The starting design was a 79-residue minibinder against an LtfC/p132/Gp6 beta-sandwich domain-containing protein, possibly just one domain of it. All structures and effects described here came from computation, and none was measured experimentally.

Target sequence: MTAATYDLVIDQGSDFAIDLTITEGGTAKNLTGYSGRAQIRTTHAATSTSASFTVTIVNAANGTMKLELQAATTTALAAGRYVYDLEIHTANDATVKRLIQGSVTINQQVTR

Starting binder: QSIQTIEFEMSPANARRNARRIGRRQPRRNPDGSLEVTLPDANDPDRTATFIFRDGRLRIEYPFGDDDPDVSDFALDDD

The predicted pose of the binder on its target:
């Protein structure tokens, strides 16, 4: 198990986005044939998802991808602490690589 | 075992917030103005991750396998 650990802080009511570049030995990882998936849950064992990131492969040959939450989604999430991970996976053969995992803290908005 | 790098582009607010959190662990200042922190990974303490903050970008240098089948069986198991 080799996912990088990184904790996110997301402001309730705001759009959230991170752009990722994946490299291997200093060279872009070719993401052709991969799809991305990232979920937020209250705990690792929770049976329901609190939210899902929109994961986009931006340029597969250059190893670029993006994780997003729209403001409507961050508004609907109760403030508090959650867990998340990001996976890439292939079609047909359930090969799954976890790239990042950690906590998500949703800060309560003041302006509504 | 492969050595891979994951690079993030983050909003300036998130990058600044994360640089402040990580910088409390004795960061190194590089000549180009970047801050660098090396920490044991929270999941595997025998591995290290290097965090490099520069100009609103975060770079994480972290060894991970791109062909590790054990990850697929563990992370998605739902009790």
């Amino acid at each position: 198990m080799t996912a990088a650990t990184y904790d996110l802080v997301i402001d309730q009511g705001s759009d959230f986005a991170i752009d990722l570049t994946i490299t291997e030995g200093g060279t872009a990882k070719n993401l052709t044939g991969y799809s991305g998936r990232a979920q937020i849950r209250t705990t690792h064992a929770a049976t329901s998802t609190s939210a899902s990131f929109t994961v986009t492969i931006v340029n597969a040959a250059n190893g670029t991808m993006k994780l997003e939450l729209q403001a409507a989604t961050t508004t609907a999430l109760a403030a508090g602490r959650y867990v998340y991970d990001l996976e890439i996976h292939t079609a047909n053969d359930a090969t799954v690589k976890r790239l990042i995992q950690g906590s998500v803290t949703i800060n309560q908005q003041v302006t509504r | 075992q492969s050595i891979q790098t994951i690079e993030f582009e983050m909003s300036p607010a998130n990058a600044r917030r994360n640089a402040r959190r990580i910088g409390r662990r004795q960061p190194r200042r590089n000549p180009d103005g970047s801050l660098e922190v090396t920490l044991p990974d929270a999941n595997d303490p025998d591995r290290t991750a290097t965090f490099i903050f520069r100009d609103g970008r975060l770079r994480i240098e972290y060894p991970f396998g791109d062909d590790d089948p054990d990850v697929s069986d563990f992370a998605l198991d739902d009790d």

The binder's first strand ran antiparallel to a target strand, with binder I3, T5, E7 and E9 making backbone hydrogen bonds to target G25, T23, T21 and D19, respectively. Between these rungs, binder I6 and F8 rested against hydrophobic side chains. The target's N-terminal segment lay across the binder, its Y6 surrounded by binder M10, N18, F51, L58 and I60. Nearby, binder R17 formed a salt bridge with target D11.

Each step below was compared with the parent sequence, meaning the best design up to that point.

## Step 1: position 8

Our model estimated that F to I at position 8 boosted binding greatly. On the binder's first strand, F8 had contacted target I18, L20 and I100. With isoleucine the pose shifted: the side chain kept I18, left the other two and reached target Y6, while binder M10 lost its packing against Y6.

Isoleucine is smaller, β-branched and well suited to strands, so it may have let the chains settle together more comfortably while keeping the site hydrophobic. This variant became the parent sequence.

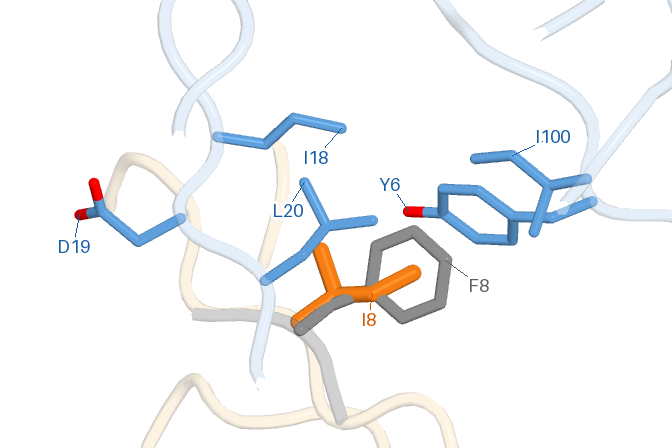
F to I at position 8 near target Y6, I18, L20 and I100, with the old side chain gray, the new one orange and target residues blue. Each close-up shows one of several predicted models, with close polar atoms joined by dashes; the description keeps to bonds found in a majority of the models.

## Step 2: positions 14 and 64

Binding was evaluated for N to Y at position 14 with F to K at position 64, which hurt predicted binding badly. Binder N14, in the first helix, had only grazed target V9 and F16, while F64, on the fifth strand, had leaned against target E24.

The variant could not be placed reliably on the target. Tyrosine may have crowded the helix face, or lysine may have been a poor substitute for a flat ring despite the acid nearby. Neither edit was kept.

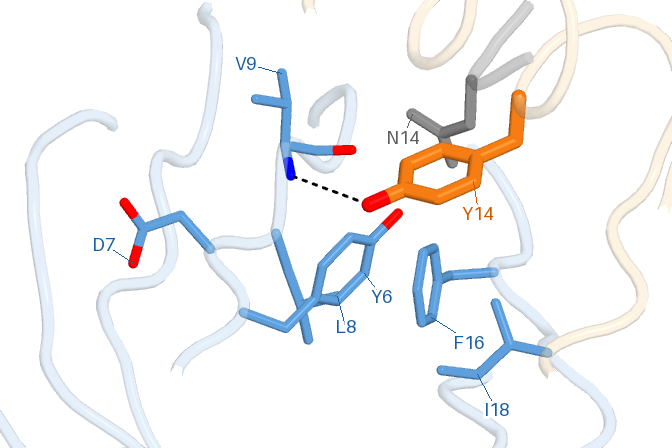
N to Y at position 14, near target V9, F16 and I18.

## Step 3: positions 7 and 10

E to N at position 7 with M to L at position 10: predicted binding deteriorated sharply versus the parent sequence. Binder E7 had paired through its backbone with target T21, and loop residue M10 had lightly brushed target Y6 and I18.

No dependable complex emerged, and the pair was dropped. Asparagine removed a charge and is a weak strand former, while leucine is less adaptable in shape than methionine. Either could have mattered.

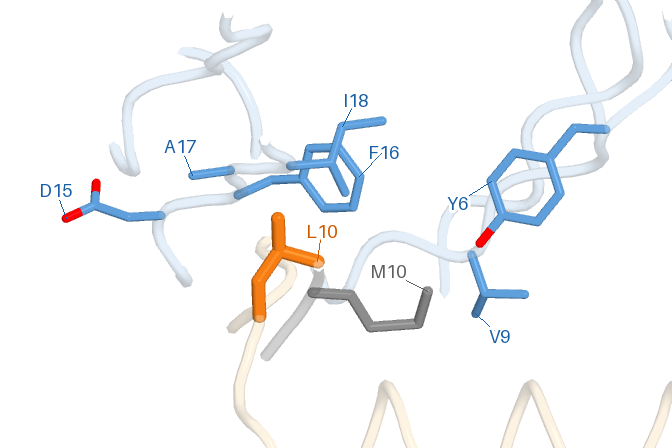
M to L at position 10, overlaid on the parent sequence's pose, near target Y6, F16 and I18.

## Step 4: positions 42 and 47

In terms of binding the target, A to G at position 42 with R to Y at position 47 presumably made the binder far inferior to the parent sequence. Binder A42 had sat in a loop just within reach of target T5, and R47, on the fourth strand, had lain against target T2.

The model found no convincing arrangement for this variant. A floppier loop or a rigid ring could have disturbed the surface receiving the target's N-terminus, but the parent sequence stayed without the two being tested separately.

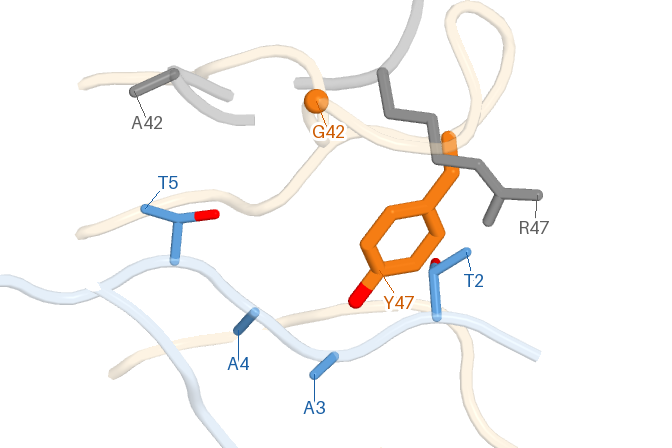
R to Y at position 47 and A to G at position 42, beside target T2 through T5.

## Step 5: positions 5 and 18

What T to I at position 5 with N to Q at position 18 did to predicted binding was improve it. Binder I5 kept the backbone pairing with target T23 but gave up threonine's additional hydrogen bond to it. In the helix, N18 had hydrogen-bonded to target Y6, whereas the longer Q18 reached the backbone of target D7.

Elsewhere, binder Q4 gained a hydrogen bond and packing with target E24, binder I6 lost target L99, and binder R21 released the backbone of target D7. Isoleucine suits strands and glutamine suits helices, so either might have helped. Both were carried forward.

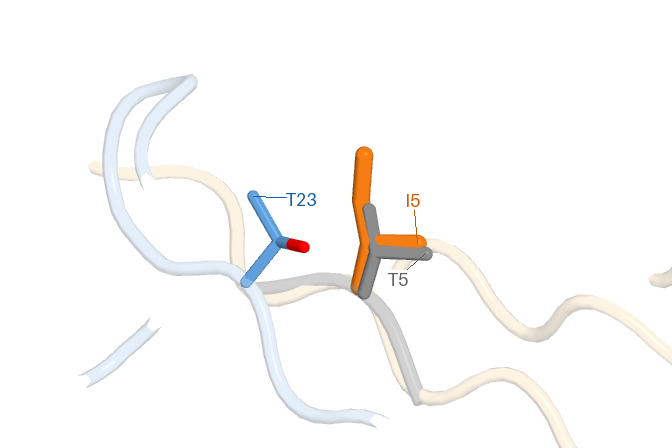
T to I at position 5, opposite target T23.

## Step 6: positions 9 and 43

Our model estimated that E to K at position 9 with N to Y at position 43 diminished binding. Binder K9 kept the backbone pairing and removed the like-charge clash between E9 and target D19, though no salt bridge appeared. In the loop, N43 had by now been hydrogen-bonded to target Q101. Y43 instead stacked against target Q101 and H44 and hydrogen-bonded to H44.

These contacts looked attractive and did not explain the decline. The parent sequence was retained.

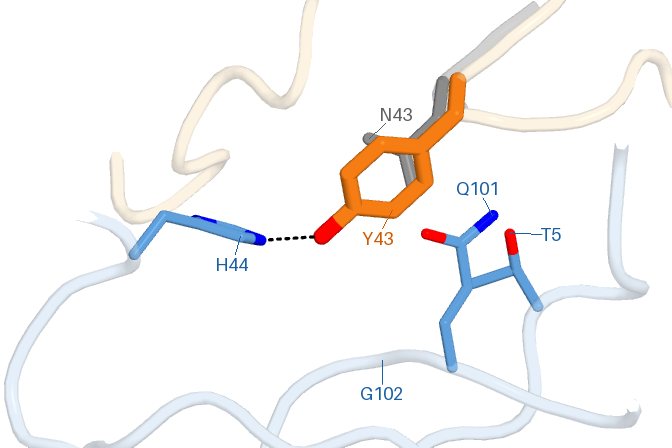
N to Y at position 43, near target H44 and Q101.

## Step 7: positions 6 and 64

Binding was evaluated for I to Y at position 6 with F to N at position 64, which greatly hurt predicted binding. Binder I6 had nestled against target L20 and I22, and F64 had covered target E24.

The variant had no trustworthy docked structure and was discarded. Tyrosine may have been too large and polar for that aliphatic patch, and asparagine offered little of phenylalanine's packing surface.

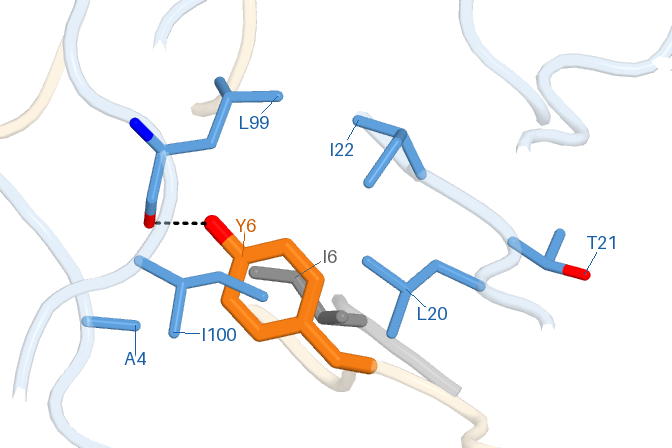
I to Y at position 6, among target L20, I22, L99 and I100.

## Step 8: position 7

E to Q at position 7: predicted binding deteriorated sharply versus the parent sequence, and the model could no longer settle on a binding mode. The edit was not kept.

Binder E7's only steady target contact had been backbone pairing with T21, which glutamine could also make, so the contacts gave no explanation. Because the edit preserved size and removed charge, I would infer that the negative charge mattered, perhaps within the binder itself.

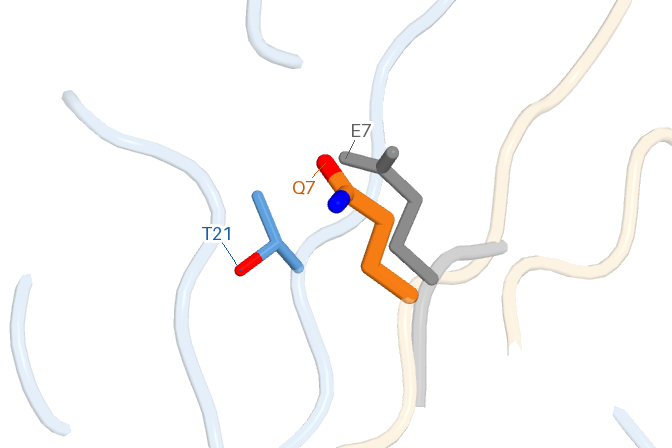
E to Q at position 7, opposite target T21.

## Step 9: positions 5 and 7

In terms of binding the target, I to T at position 5 with E to L at position 7 presumably made the binder much inferior to the parent sequence. Both binder residues kept their backbone pairing, with target T23 and T21 respectively, and L7 added side-chain contact with T21. However, binder Q4 lost its hydrogen bond and packing with target E24.

This pair undid part of step 5 and again removed the acid at position 7, and either could account for the loss. It was set aside.

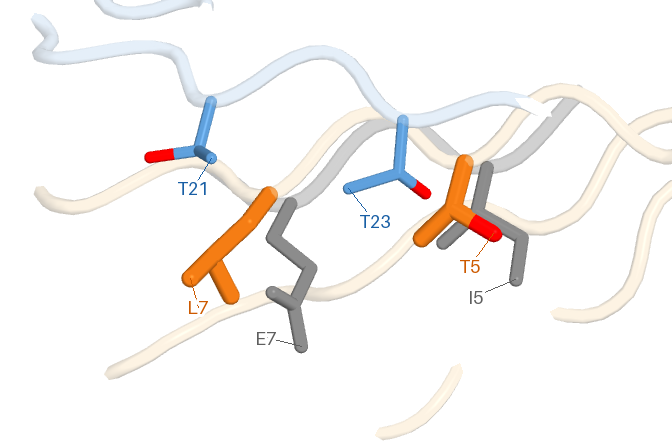
E to L at position 7 and I to T at position 5, opposite target T21 and T23.

## Step 10: positions 4 and 7

What Q to D at position 4 with E to Y at position 7 did to predicted binding was reduce it greatly. Binder Q4 had engaged target E24. D4 still touched it and hydrogen-bonded to T23 and the backbone from E24 to G26, while binder Y7 kept its strand pairing and spread over target T21 and T23.

The pose shifted, and binder I3 traded its backbone bond to target G25 for packing against I22 and K29. Binder N43 also lost its bond to target Q101. The new contacts apparently did not compensate for the rearrangement or the missing acid at position 7, and neither edit was kept.

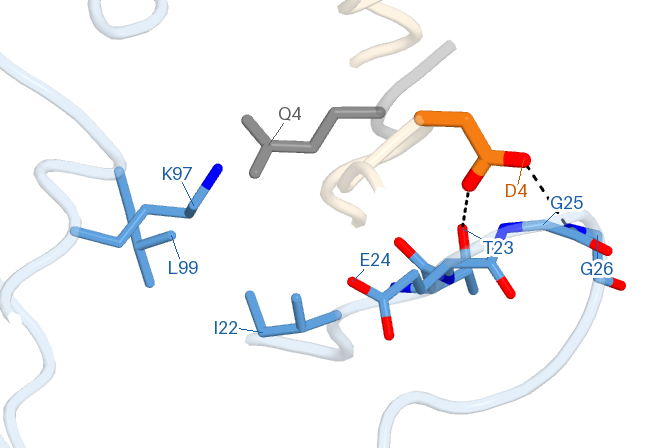
Q to D at position 4, near target T23, E24, G25 and G26.

## Step 11: positions 7 and 65

Our model estimated that E to D at position 7 with G to D at position 65 boosted binding. Binder D7 made the same backbone pairing with target T21, and loop position 65 had no persistent target contact before or after.

The contacts therefore did not explain the gain, and neither edit could claim it alone. Still, unlike the other replacements at position 7, aspartate preserved the negative charge. Both edits entered the parent sequence.

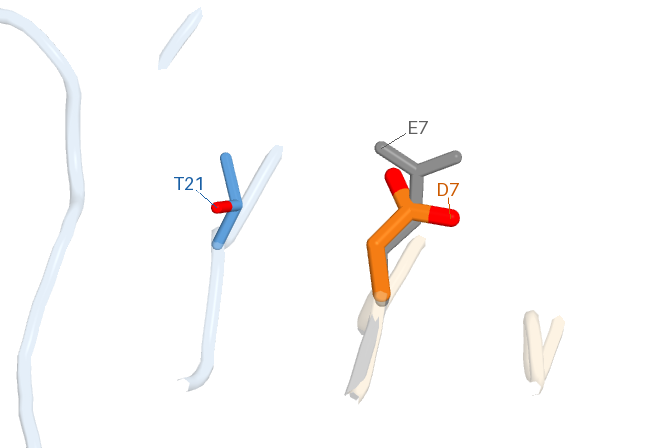
E to D at position 7, opposite target T21.

## Step 12: positions 69 and 71

Binding was evaluated for P to D at position 69 with V to E at position 71, which hurt predicted binding. In this binder loop, D69 brushed target M1 much as P69 had. V71 had faintly contacted target M1 and R98, whereas E71 held no lasting contact, even with that arginine.

Losing proline's rigidity or adding charge to an already acidic loop may have been unfavorable. The parent sequence stood.

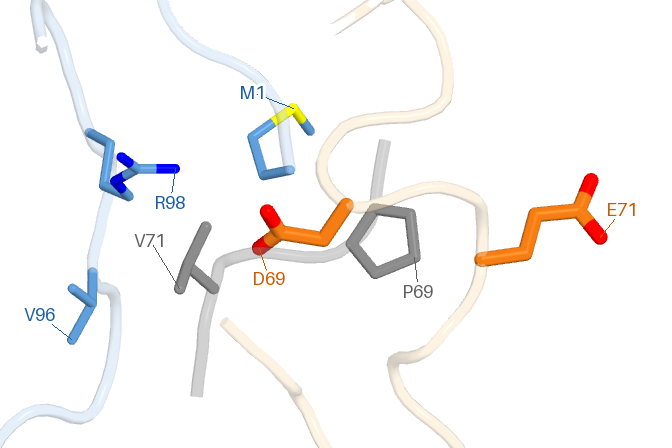
P to D at position 69 and V to E at position 71, near target M1, V96 and R98.

## Step 13: position 64

F to Y at position 64: predicted binding held about steady versus the parent sequence. Binder Y64 lay against target E24 just as F64 had, and its hydroxyl added no hydrogen bond to the target.

Together with steps 2 and 7, this suggested that a ring suited the site, although those steps also carried other edits. F64 was retained.

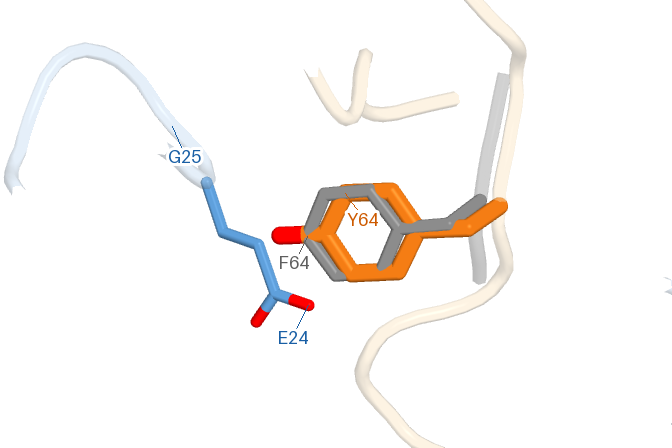
F to Y at position 64, beside target E24 and G25.

## Step 14: positions 8 and 42

In terms of binding the target, I to T at position 8 with A to L at position 42 presumably made the binder far inferior to the parent sequence. Binder I8 had fitted against target Y6 and I18, while A42 had only skimmed target T5.

The variant's placement was too uncertain to interpret, and it was dropped. Threonine kept the branching but put a hydroxyl in a hydrophobic site, and leucine may have crowded the loop.

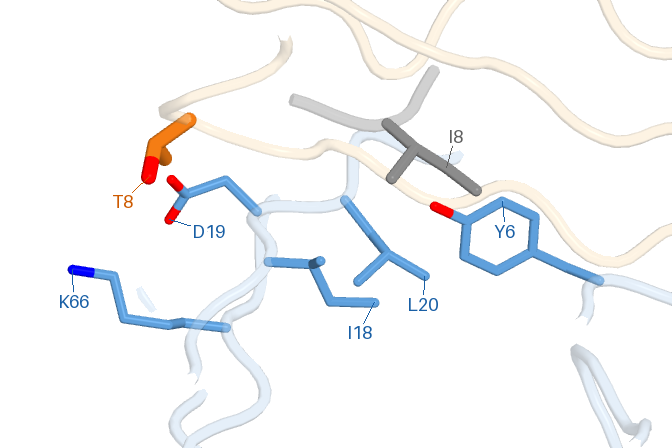
I to T at position 8, overlaid on the parent sequence's pose, near target Y6, I18 and L20.

## Step 15: positions 4 and 42

What Q to P at position 4 with A to W at position 42 did to predicted binding was reduce it severely. Binder Q4's hydrogen bond to target E24 and A42's light contact with target T5 had no counterpart to inspect, since no credible complex formed.

Proline lacks a backbone NH and could have distorted the pairing strand, while tryptophan added considerable bulk. Neither was carried forward.

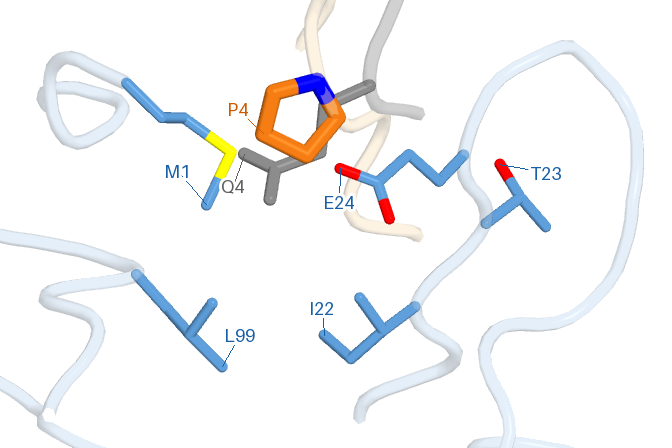
Q to P at position 4, near target I22, T23 and E24.

## Step 16: position 6

Our model estimated that I to L at position 6 diminished binding greatly. Binder I6 had contacted target L20 and I22. L6 kept I22 but exchanged L20 for I100.

These side chains are isomers, so shape was the likely issue. Isoleucine's β-branch probably supported both the strand and the fit, something tyrosine in step 7 also lacked. I6 stayed.

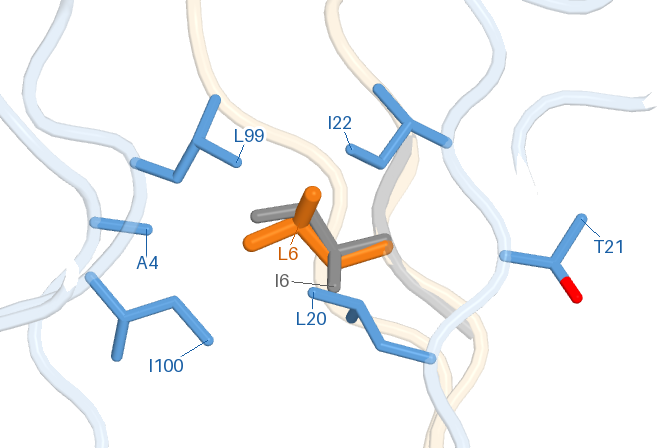
I to L at position 6, among target L20, I22 and I100.

## Step 17: positions 8 and 58

Binding was evaluated for I to N at position 8 with L to Q at position 58, which hurt predicted binding badly. Binder I8 and fifth-strand L58 had both pressed against target Y6, with I8 also touching I18.

The model gave no reliable pose. Polar amides probably spoiled the hydrophobic seat for Y6, though their separate effects were unknown. The pair was discarded.

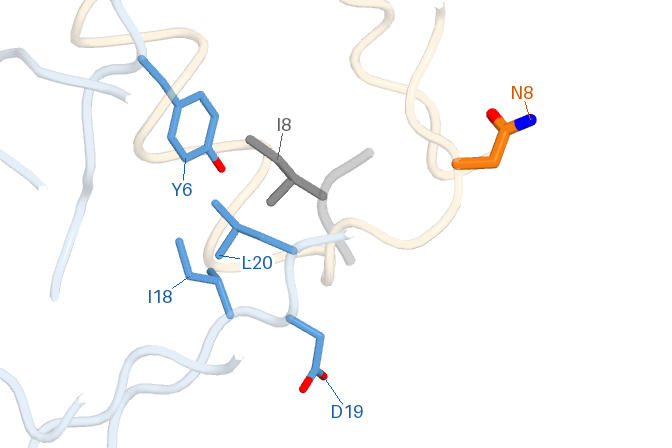
I to N at position 8, overlaid on the parent sequence's pose, near target Y6, I18 and L20.

## The resulting design

The best design came from step 11, with a confidently modelled interface and far better predicted binding than the start. It carried T to I at position 5, E to D at position 7, F to I at position 8, N to Q at position 18 and G to D at position 65.

Final binder: QSIQIIDIEMSPANARRQARRIGRRQPRRNPDGSLEVTLPDANDPDRTATFIFRDGRLRIEYPFDDDDPDVSDFALDDD

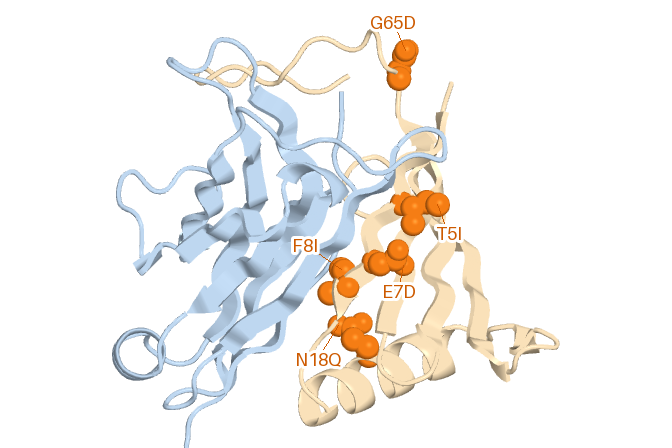
The whole final complex, with the target pale blue, the binder pale orange and side chains that differ from the start as orange spheres.

## What this target wants

The predictions favored a strand whose positions 3, 5, 7 and 9 paired with target G25, T23, T21 and D19. On that strand, the clearest preferences were isoleucine at 6 against target L20 and I22, isoleucine at 8 against target Y6 and I18, and an acid at 7, although that acid made no salt bridge to the target. Isoleucine at 5 and glutamine at 18 were favored as a pair.

Around the strand, the best model seated target Y6 against binder L58, I60 and Q18, and placed binder Q4 and an aromatic residue at 64 against target E24. Binder D41 and Y62 held the target's N-terminal segment, while binder R17 and D70 formed salt bridges with target D11 and K97. Several of these positions were never varied.

The predictions argued against leucine at 6 and loss of the charge at 7. Less directly, because they came in pairs, they disfavored polar residues at 8 or 58, tyrosine at 6, proline or aspartate at 4, nonaromatic residues at 64 and replacing A42. Extra contacts alone were a poor guide to predicted binding.